# Shaping an antibody against a bacterial carrier domain

Let's begin with an arginine near the target's N-terminus, which sits where our antibody's heavy and light chains meet and pairs with an acidic side chain from each. The target is a bacterial carrier domain-containing protein, and the binder is an Fv. Every structure and outcome here is a computer prediction, not a measurement.

Target: MVRMEQIKEQLVFFLQNEIFDSSIRIDPDTDLFETGFDSFSLVKLLVFIEKKYNLRIPEEKLTEDTLRDVNRISELIYAFQKD

Starting Fv: VH: EVQLVQSGAEVKKPGASVKVSCKASGYTFDIYAMYWVRQAPGQGLEWIGEIFLYNGKKNFNEKFKSRATLTVDTSTSTAYLELSSLRSEDTAVYYCARLNYLDYWGQGTLVTVSS VL: DIQMTQSPSSLSASVGDRVTITCKASQNIYKALAWFQQKPGKAPKGLIRSASYLESGVPSRFSGSGSGTDFTLTISSLQPEDFATYYCQQDWNNPVTFGQGTKVEIK

Modelled complex:
Amino acid sequence: MVRMEQIKEQLVFFLQNEIFDSSIRIDPDTDLFETGFDSFSLVKLLVFIEKKYNLRIPEEKLTEDTLRDVNRISELIYAFQKD
Amino acid sequence: EVQLVQSGAEVKKPGASVKVSCKASGYTFDIYAMYWVRQAPGQGLEWIGEIFLYNGKKNFNEKFKSRATLTVDTSTSTAYLELSSLRSEDTAVYYCARLNYLDYWGQGTLVTVSS
Amino acid sequence: DIQMTQSPSSLSASVGDRVTITCKASQNIYKALAWFQQKPGKAPKGLIRSASYLESGVPSRFSGSGSGTDFTLTISSLQPEDFATYYCQQDWNNPVTFGQGTKVEIK
């Protein structure tokens, strides 16, 4: 099981390299929806999570509030990891 | 306002068990992990483990894994730590905490183990 | 287990002093380092997460720096309410481990 701080590092790396332009700095507190995170970005994120962590987050837990920043997304991933 | 309220102090004999409760209020007892940490008198902090409130998934410090039981009661928003086969070195203040995005700590529960 | 070693174990300082506390990890923990403050008889309080991110409501005189194995907590101008014990914590790998603490006392 990967601890949350490792997940944060992996998520920042993914978002910075696969979702956002290199001119936009992403840190754990960055509000993703205010920086241009859209429905296409969400699909890419969910594909990344499934491939990287072999898990699917329950749809009812995927809200704008729970996906707002890396802190919250890492908590979801950590919570739903299989051991 | 988020609060974590723990059960009162306990005095136990070696070999007994203790069960400490931690009632959460002011936020959803949901996806967040509840940490359990202890502090022996005059010493530093030691992580016991954590439990996820929504699905009961647990993660332990191997040092405690054979003696510690973590549970949740979602109907009362209460987490529990049970520590068995108590020894004198288990004398400590036991804390529940939510530490990730938001930092909330219970007030602590003193457990004294003496013969 | 990842061992966290704090320096110094204690220090004496006056109001207004710049205080620096260091924390050394036994292996690379990247930026998975938090700092906590604890006053006698109280639960710990989070100050810094991810090495350098100030927790909400924490005064700006507190700052954290470092990555890898060497980390620093700095108090730029010590205030009377800052006399406490400070702990670092790594959350990179199981088990979560804490430094032994640094007691900051009134000179």
């Amino acid at each position: 099981m990967v601890r949350m701080e490792q997940i944060k590092e992996q998520l920042v790396f993914f978002l910075q390299n696969e979702i956002f332009d290199s001119s936009i700095r992403i840190d754990p507190d960055t509000d993703l929806f205010e920086t241009g995170f859209d429905s296409f970005s969400l699909v890419k994120l969910l594909v990344f999570i499934e491939k990287k962590y072999n898990l699917r987050i329950p749809e009812e837990k995927l809200t704008e509030d729970t996906l707002r920043d890396v802190n919250r997304i890492s908590e979801l991933i950590y919570a739903f990891q299989k051991d | 306002e988020v609060q974590l309220v723990q059960s009162g102090a306990e005095v136990k004999k070696p070999g007994a068990s203790v069960k400490v409760s931690c009632k959460a209020s002011g936020y959803t007892f949901d996806i967040y992990a509840m940490y359990w940490v202890r502090q022996a008198p005059g010493q530093g902090l030691e992580w016991i483990g954590e439990i996820f409130l929504y699905n009961g998934k647990k993660n332990f410090n191997e040092k405690f894994k054979s003696r510690a039981t973590l549970t949740v009661d979602t109907s009362t928003s209460t987490a529990y730590l049970e520590l068995s086969s108590l020894r004198s070195e288990d004398t400590a203040v036991y804390y529940c905490a939510r530490l990730n995005y938001l930092d909330y700590w219970g007030q602590g529960t003193l457990v004294t183990v003496s013969s | 287990d990842i061992q966290m070693t704090q320096s110094p174990s204690s220090l004496s300082a006056s109001v207004g002093d710049r205080v620096t506390i260091t924390c050394k990890a036994s292996q690379n923990i990247y930026k998975a380092l938090a700092w906590f403050q604890q006053k006698p008889g109280k639960a710990p309080k989070g100050l810094i997460r991810s090495a350098s991110y100030l927790e909400s409501g924490v005064p700006s005189r507190f700052s954290g720096s470092g990555s890898g194995t060497d980390f620093t907590l700095t108090i730029s101008s010590l205030q009377p309410e800052d006399f406490a014990t400070y702990y670092c914590q790594q959350d990179w790998n199981n088990p979560v481990t804490f430094g032994q603490g640094t007691k900051v006392e009134i000179k």

HC and LC mark heavy- and light-chain residues, and those without a prefix belong to the target. Numbering runs sequentially along each chain. Each mutant is built on, and compared with, the working design, our best so far.

## The light chain at the N-terminal helix

We start in CDR-L3 with LC N93S, replacing an asparagine that hydrogen-bonds to Q6. Predicted binding is essentially unchanged, so the asparagine stays. Serine gives up the bond and only grazes R3, which suggests that this bond contributes little.

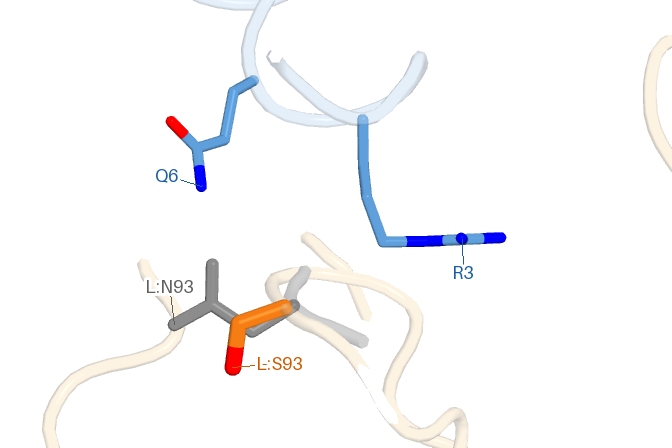
LC N93S near R3 and Q6, with the old side chain gray, the new one orange and target residues blue. Dashes in these pictures mark polar contacts in a single prediction; only those that persist from model to model count as bonds in the text.

In CDR-L1, LC A32 rests against E5, and we try LC A32P. This mutant is predicted to bind more weakly. Proline still meets E5, but LC W92 loses contact with E5 and E9, and LC D91 comes close to the similarly charged E5. The rigid ring may disturb its neighbours' fit.

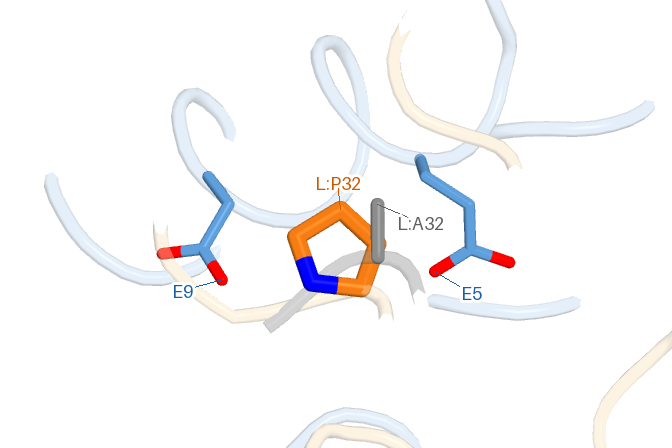
LC A32P with target E5 and E9.

What about LC A32R, which puts a positive charge where alanine touches E5? Predicted binding is far weaker. The mutant cannot be placed reliably on the target, so we have no contacts to read. Arginine may simply be too large, however suitable its charge.

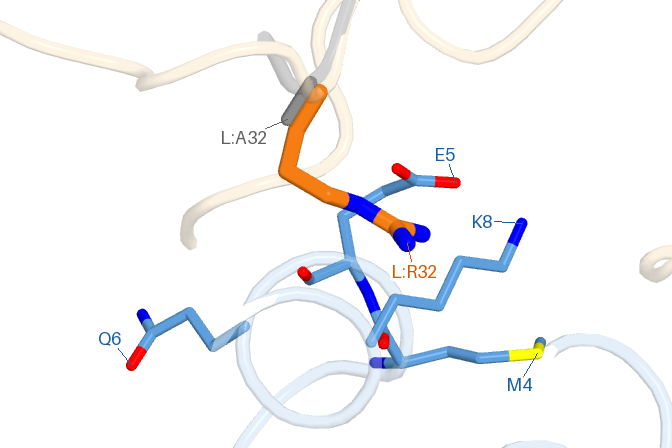
LC A32R laid onto the earlier design's pose, beside target M4, E5, Q6 and K8.

LC A32L offers E5 a larger, uncharged neighbour in place of that methyl group. We expect a weaker binder from the result, and keep alanine. Leucine reaches both E5 and Q6, but HC N100 loses touch with E75. Extra bulk here may shift how the whole Fv sits.

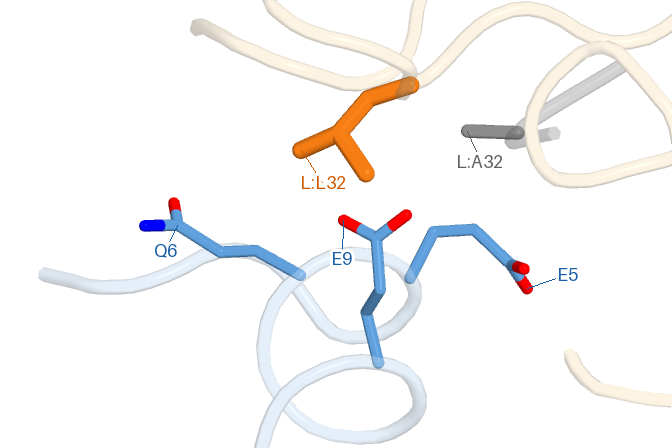
LC A32L with target E5, Q6 and E9.

## CDR-H3 and the helix carrying E75

HC N100 lies against M4 and E75, and our swap is HC N100K. Predicted binding stays about level, and the working design stands. Lysine keeps M4 but forms no salt bridge with E75. HC D30 loses its bridge to K61 and HC Y101 loses some packing, while LC N94 settles against R3. These contacts don't readily explain the tie.

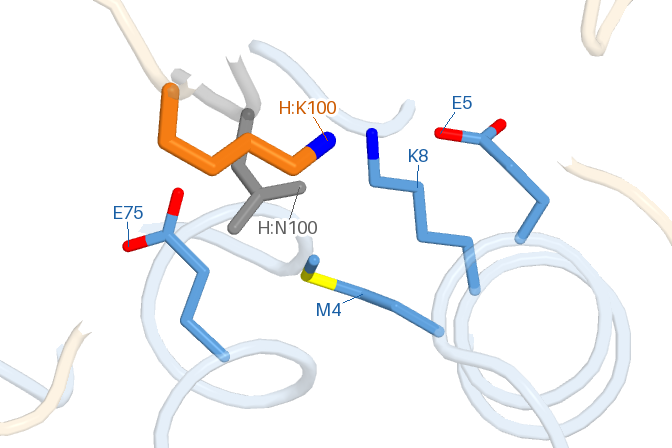
HC N100K among target M4, E5, K8 and E75.

Next door comes HC Y101N. The tyrosine leans on N71 and R72, hydrogen-bonding to R72 and, through its backbone, to E75. The mutant is predicted to bind more tightly and becomes the working design. Asparagine leaves R72, keeps N71, and both touches and hydrogen-bonds to E75. A compact amide probably suits this polar patch better than an aromatic ring.

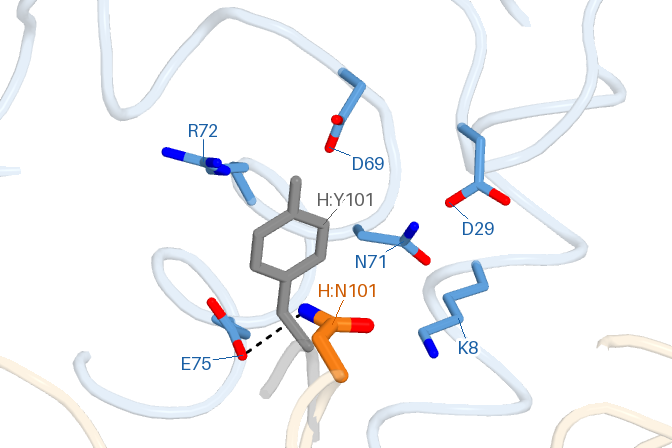
HC Y101N with target residues including K8, N71, R72 and E75.

## CDR-L3 and the flanking loops

LC W92 spreads across E5, Q6 and E9, with a hydrogen bond from its backbone to Q6. The swap LC W92H is predicted to diminish binding. Histidine touches only Q6, while LC N93 and LC N94 lose their bonds to Q6 and R3. Tryptophan's broad ring likely covers the helix and steadies the loop, so we retain it.

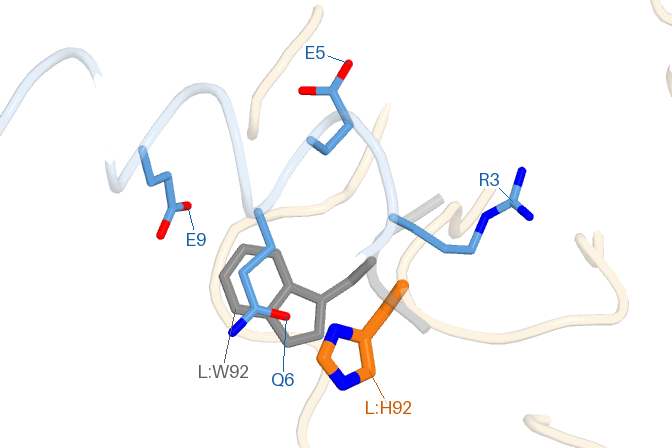
LC W92H with target R3, E5, Q6 and E9.

Over in CDR-H2, HC N55I replaces an asparagine that hydrogen-bonds to the backbone of A79. Predicted binding is weaker, so we leave this swap behind. Isoleucine meets F80, and LC Y53 gains contact with D27 and P28. A hydrocarbon side chain cannot make the hydrogen bond, and the new contacts apparently don't compensate.

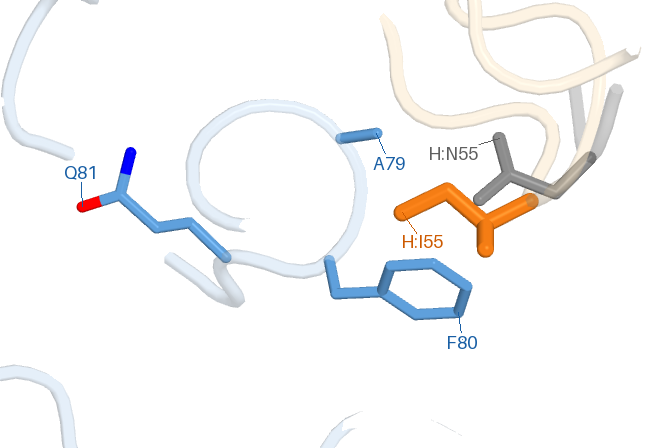
HC N55I beside target A79, F80 and Q81.

Now to our opening arginine, R3. LC D91 forms a salt bridge with it, and we try LC D91L. The mutant is expected to be a far weaker binder, and aspartate stays. Leucine lies against E5 and the bridge is gone, probably leaving the charge on R3 poorly balanced between the chains.

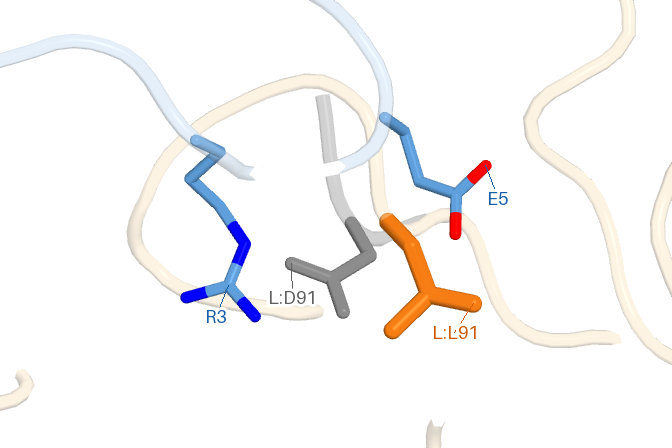
LC D91L with target R3 and E5.

In CDR-L2, LC Y53 currently rests on D29. With LC Y53I, predicted binding is stronger, and we carry the swap forward. Isoleucine also rests on D29, while LC N94 loses its hydrogen bond to R3. The smaller side chain may fit this loop more easily, but the contacts don't explain the gain.

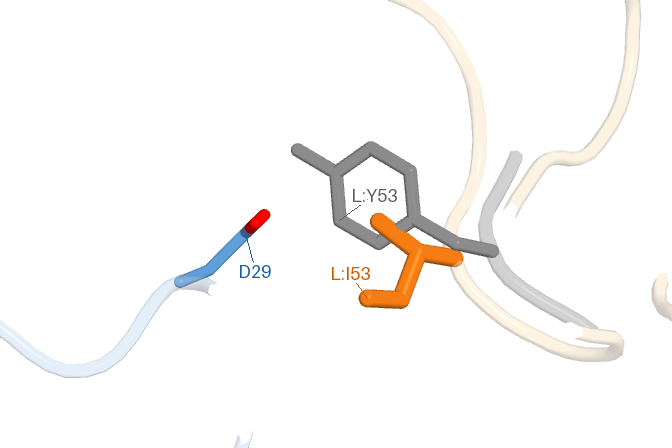
LC Y53I beside target D29.

## The heavy chain around E75 and Y78

HC Y32, in CDR-H1, sits against E75, and HC Y32K offers that glutamate a positive partner. The mutant is predicted to bind more weakly, so tyrosine remains. The salt bridge does form, and LC N94 regains R3, but HC N101 loses its hold on K8 and N71. The new ion pair seems to cost more than it returns.

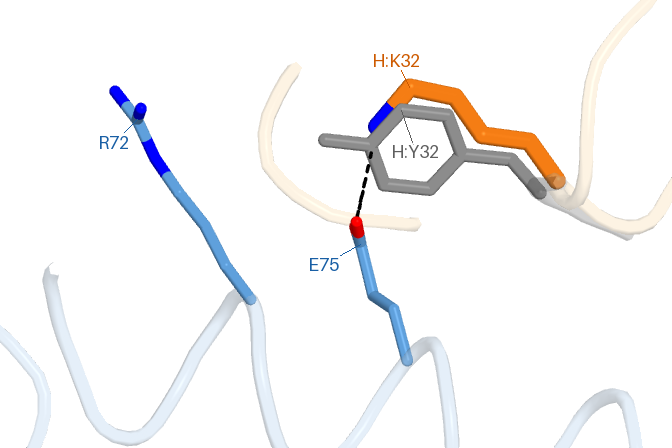
HC Y32K with target R72 and E75.

Its neighbour, HC A33, has no consistent contact with the target. HC A33I is predicted to boost binding, and it joins the working design. Isoleucine nestles against Y78 while its backbone hydrogen-bonds to E75. HC I31 gains K61 and HC F52 gains E75, although HC Y32 leaves E75 and some hydrogen bonds elsewhere disappear. Filling space beside Y78 plausibly seats the heavy chain better.

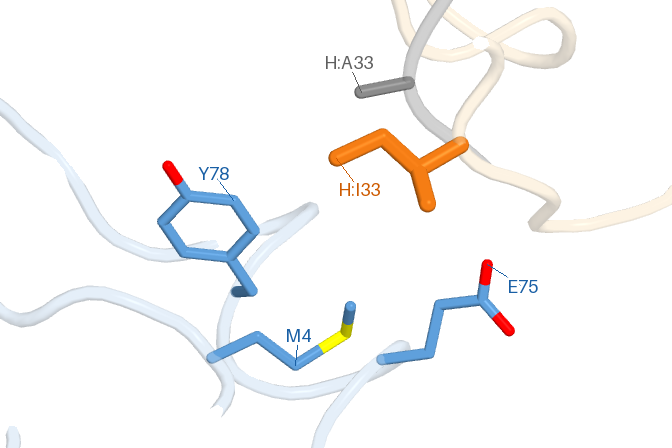
HC A33I among target M4, E75 and Y78.

At the base of CDR-H3, HC R98 now forms a salt bridge with E75. HC R98Y is expected to give a weaker binder, and we keep arginine. Tyrosine manages a hydrogen bond to E75, but the HC I33 backbone bond and the HC F52 contact with that residue vanish. A positive charge from this position may help organise the surrounding loops.

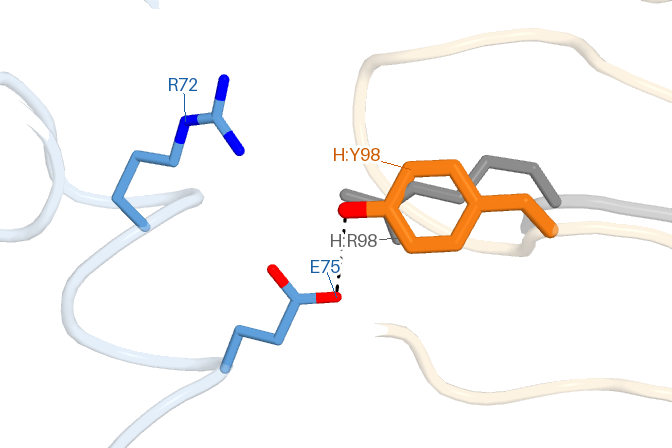
HC R98Y with target R72 and E75.

HC F52 presses against E75, Y78 and A79, and HC F52Y adds just a hydroxyl. Predicted binding is weaker, so phenylalanine stays. The new ring keeps only Y78, and CDR-H1 loses contacts with K61 and E75, even as CDR-H3 gains hydrogen bonds. Perhaps this snug spot cannot take a polar tip without rearranging.

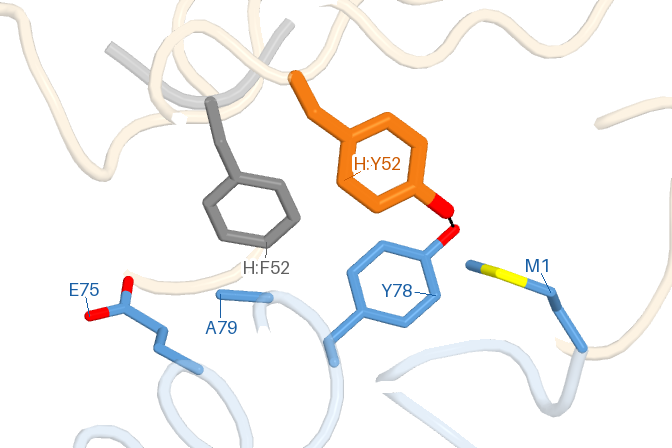
HC F52Y with target M1, E75, Y78 and A79.

## CDR-H3 and CDR-L1 near M4, E5 and K8

In the working design, HC N100 touches M4 and hydrogen-bonds to K8, E75 and the backbone of N71. HC N100D keeps the shape and adds a negative charge. This mutant is predicted to bind far more weakly and is set aside. Aspartate loses those bonds and sits close to E75, so repulsion likely compounds the loss of the amide donor.

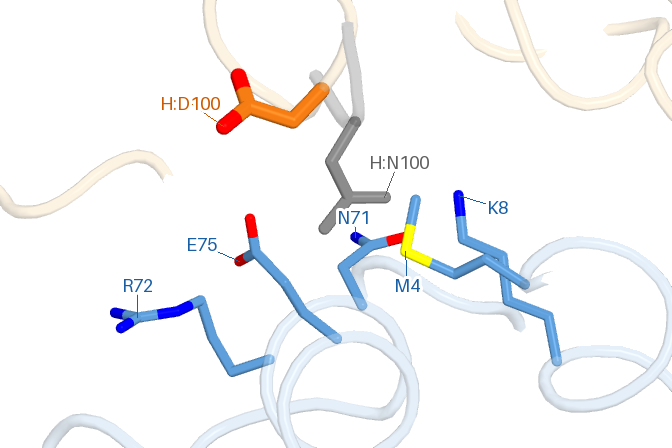
HC N100D among target M4, K8, N71, R72 and E75.

We return to LC A32L in this newer background, where alanine still touches E5. The swap is predicted to diminish binding sharply, and alanine stays. Leucine keeps E5, but across the interface HC I31 loses K61 and HC F52 loses E75. Again, bulk on the light chain appears to unseat the heavy chain.

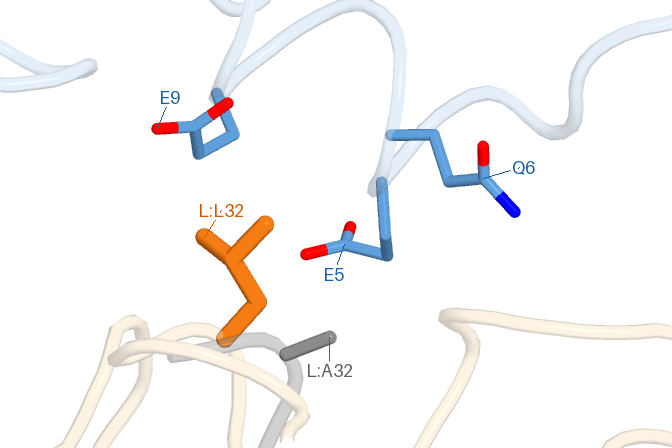
LC A32L beside target E5, Q6 and E9.

HC N100S puts a shorter, neutral side chain in place of the amide linking K8, N71 and E75. Predicted binding is weaker, and we retain asparagine. Serine only brushes M4 and E75, and HC I33 loses its backbone bond to E75. Serine probably lacks the reach; the longer lysine is tolerated, though in an earlier design without this network.

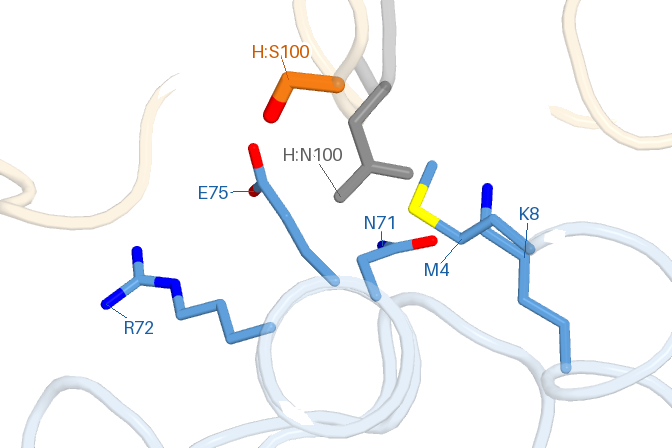
HC N100S among target M4, K8, N71, R72 and E75.

## What this target wants

The best design overall carries HC A33I, HC Y101N and LC Y53I. It is predicted to bind far more tightly than the starting Fv, and its interface is modelled with confidence.

Final Fv: VH: EVQLVQSGAEVKKPGASVKVSCKASGYTFDIYIMYWVRQAPGQGLEWIGEIFLYNGKKNFNEKFKSRATLTVDTSTSTAYLELSSLRSEDTAVYYCARLNNLDYWGQGTLVTVSS VL: DIQMTQSPSSLSASVGDRVTITCKASQNIYKALAWFQQKPGKAPKGLIRSASILESGVPSRFSGSGSGTDFTLTISSLQPEDFATYYCQQDWNNPVTFGQGTKVEIK

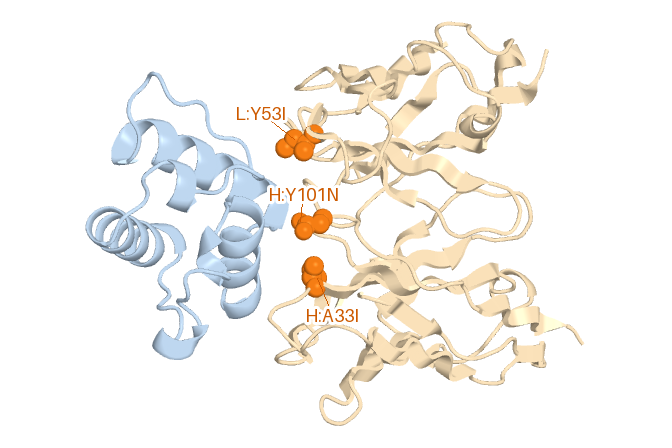
The final complex, with the target pale blue, the binder pale orange and side chains that differ from the start as orange spheres.

The predictions favor opposite charges in particular places. R3 pairs with acidic side chains at LC 91 and HC 50, though only the former is tested here. E75 wants arginine at HC 98 and neutral amides nearby at HC 100 and HC 101.

Around these anchors, they favor close fit: isoleucine at HC 33 and phenylalanine at HC 52 against Y78, tryptophan at LC 92 across the N-terminal helix, and a small alanine at LC 32. At the edges, they prefer asparagine at HC 55 for the backbone of A79, and isoleucine over tyrosine at LC 53.

They argue against bulk or proline at LC 32, an acid or a shorter side chain at HC 100, a hydroxyl on the ring at HC 52, and a hydrophobic replacement for the acid at LC 91. Even a new salt bridge, as with lysine at HC 32, can accompany weaker predicted binding, so weigh each new contact against what the other loops give up.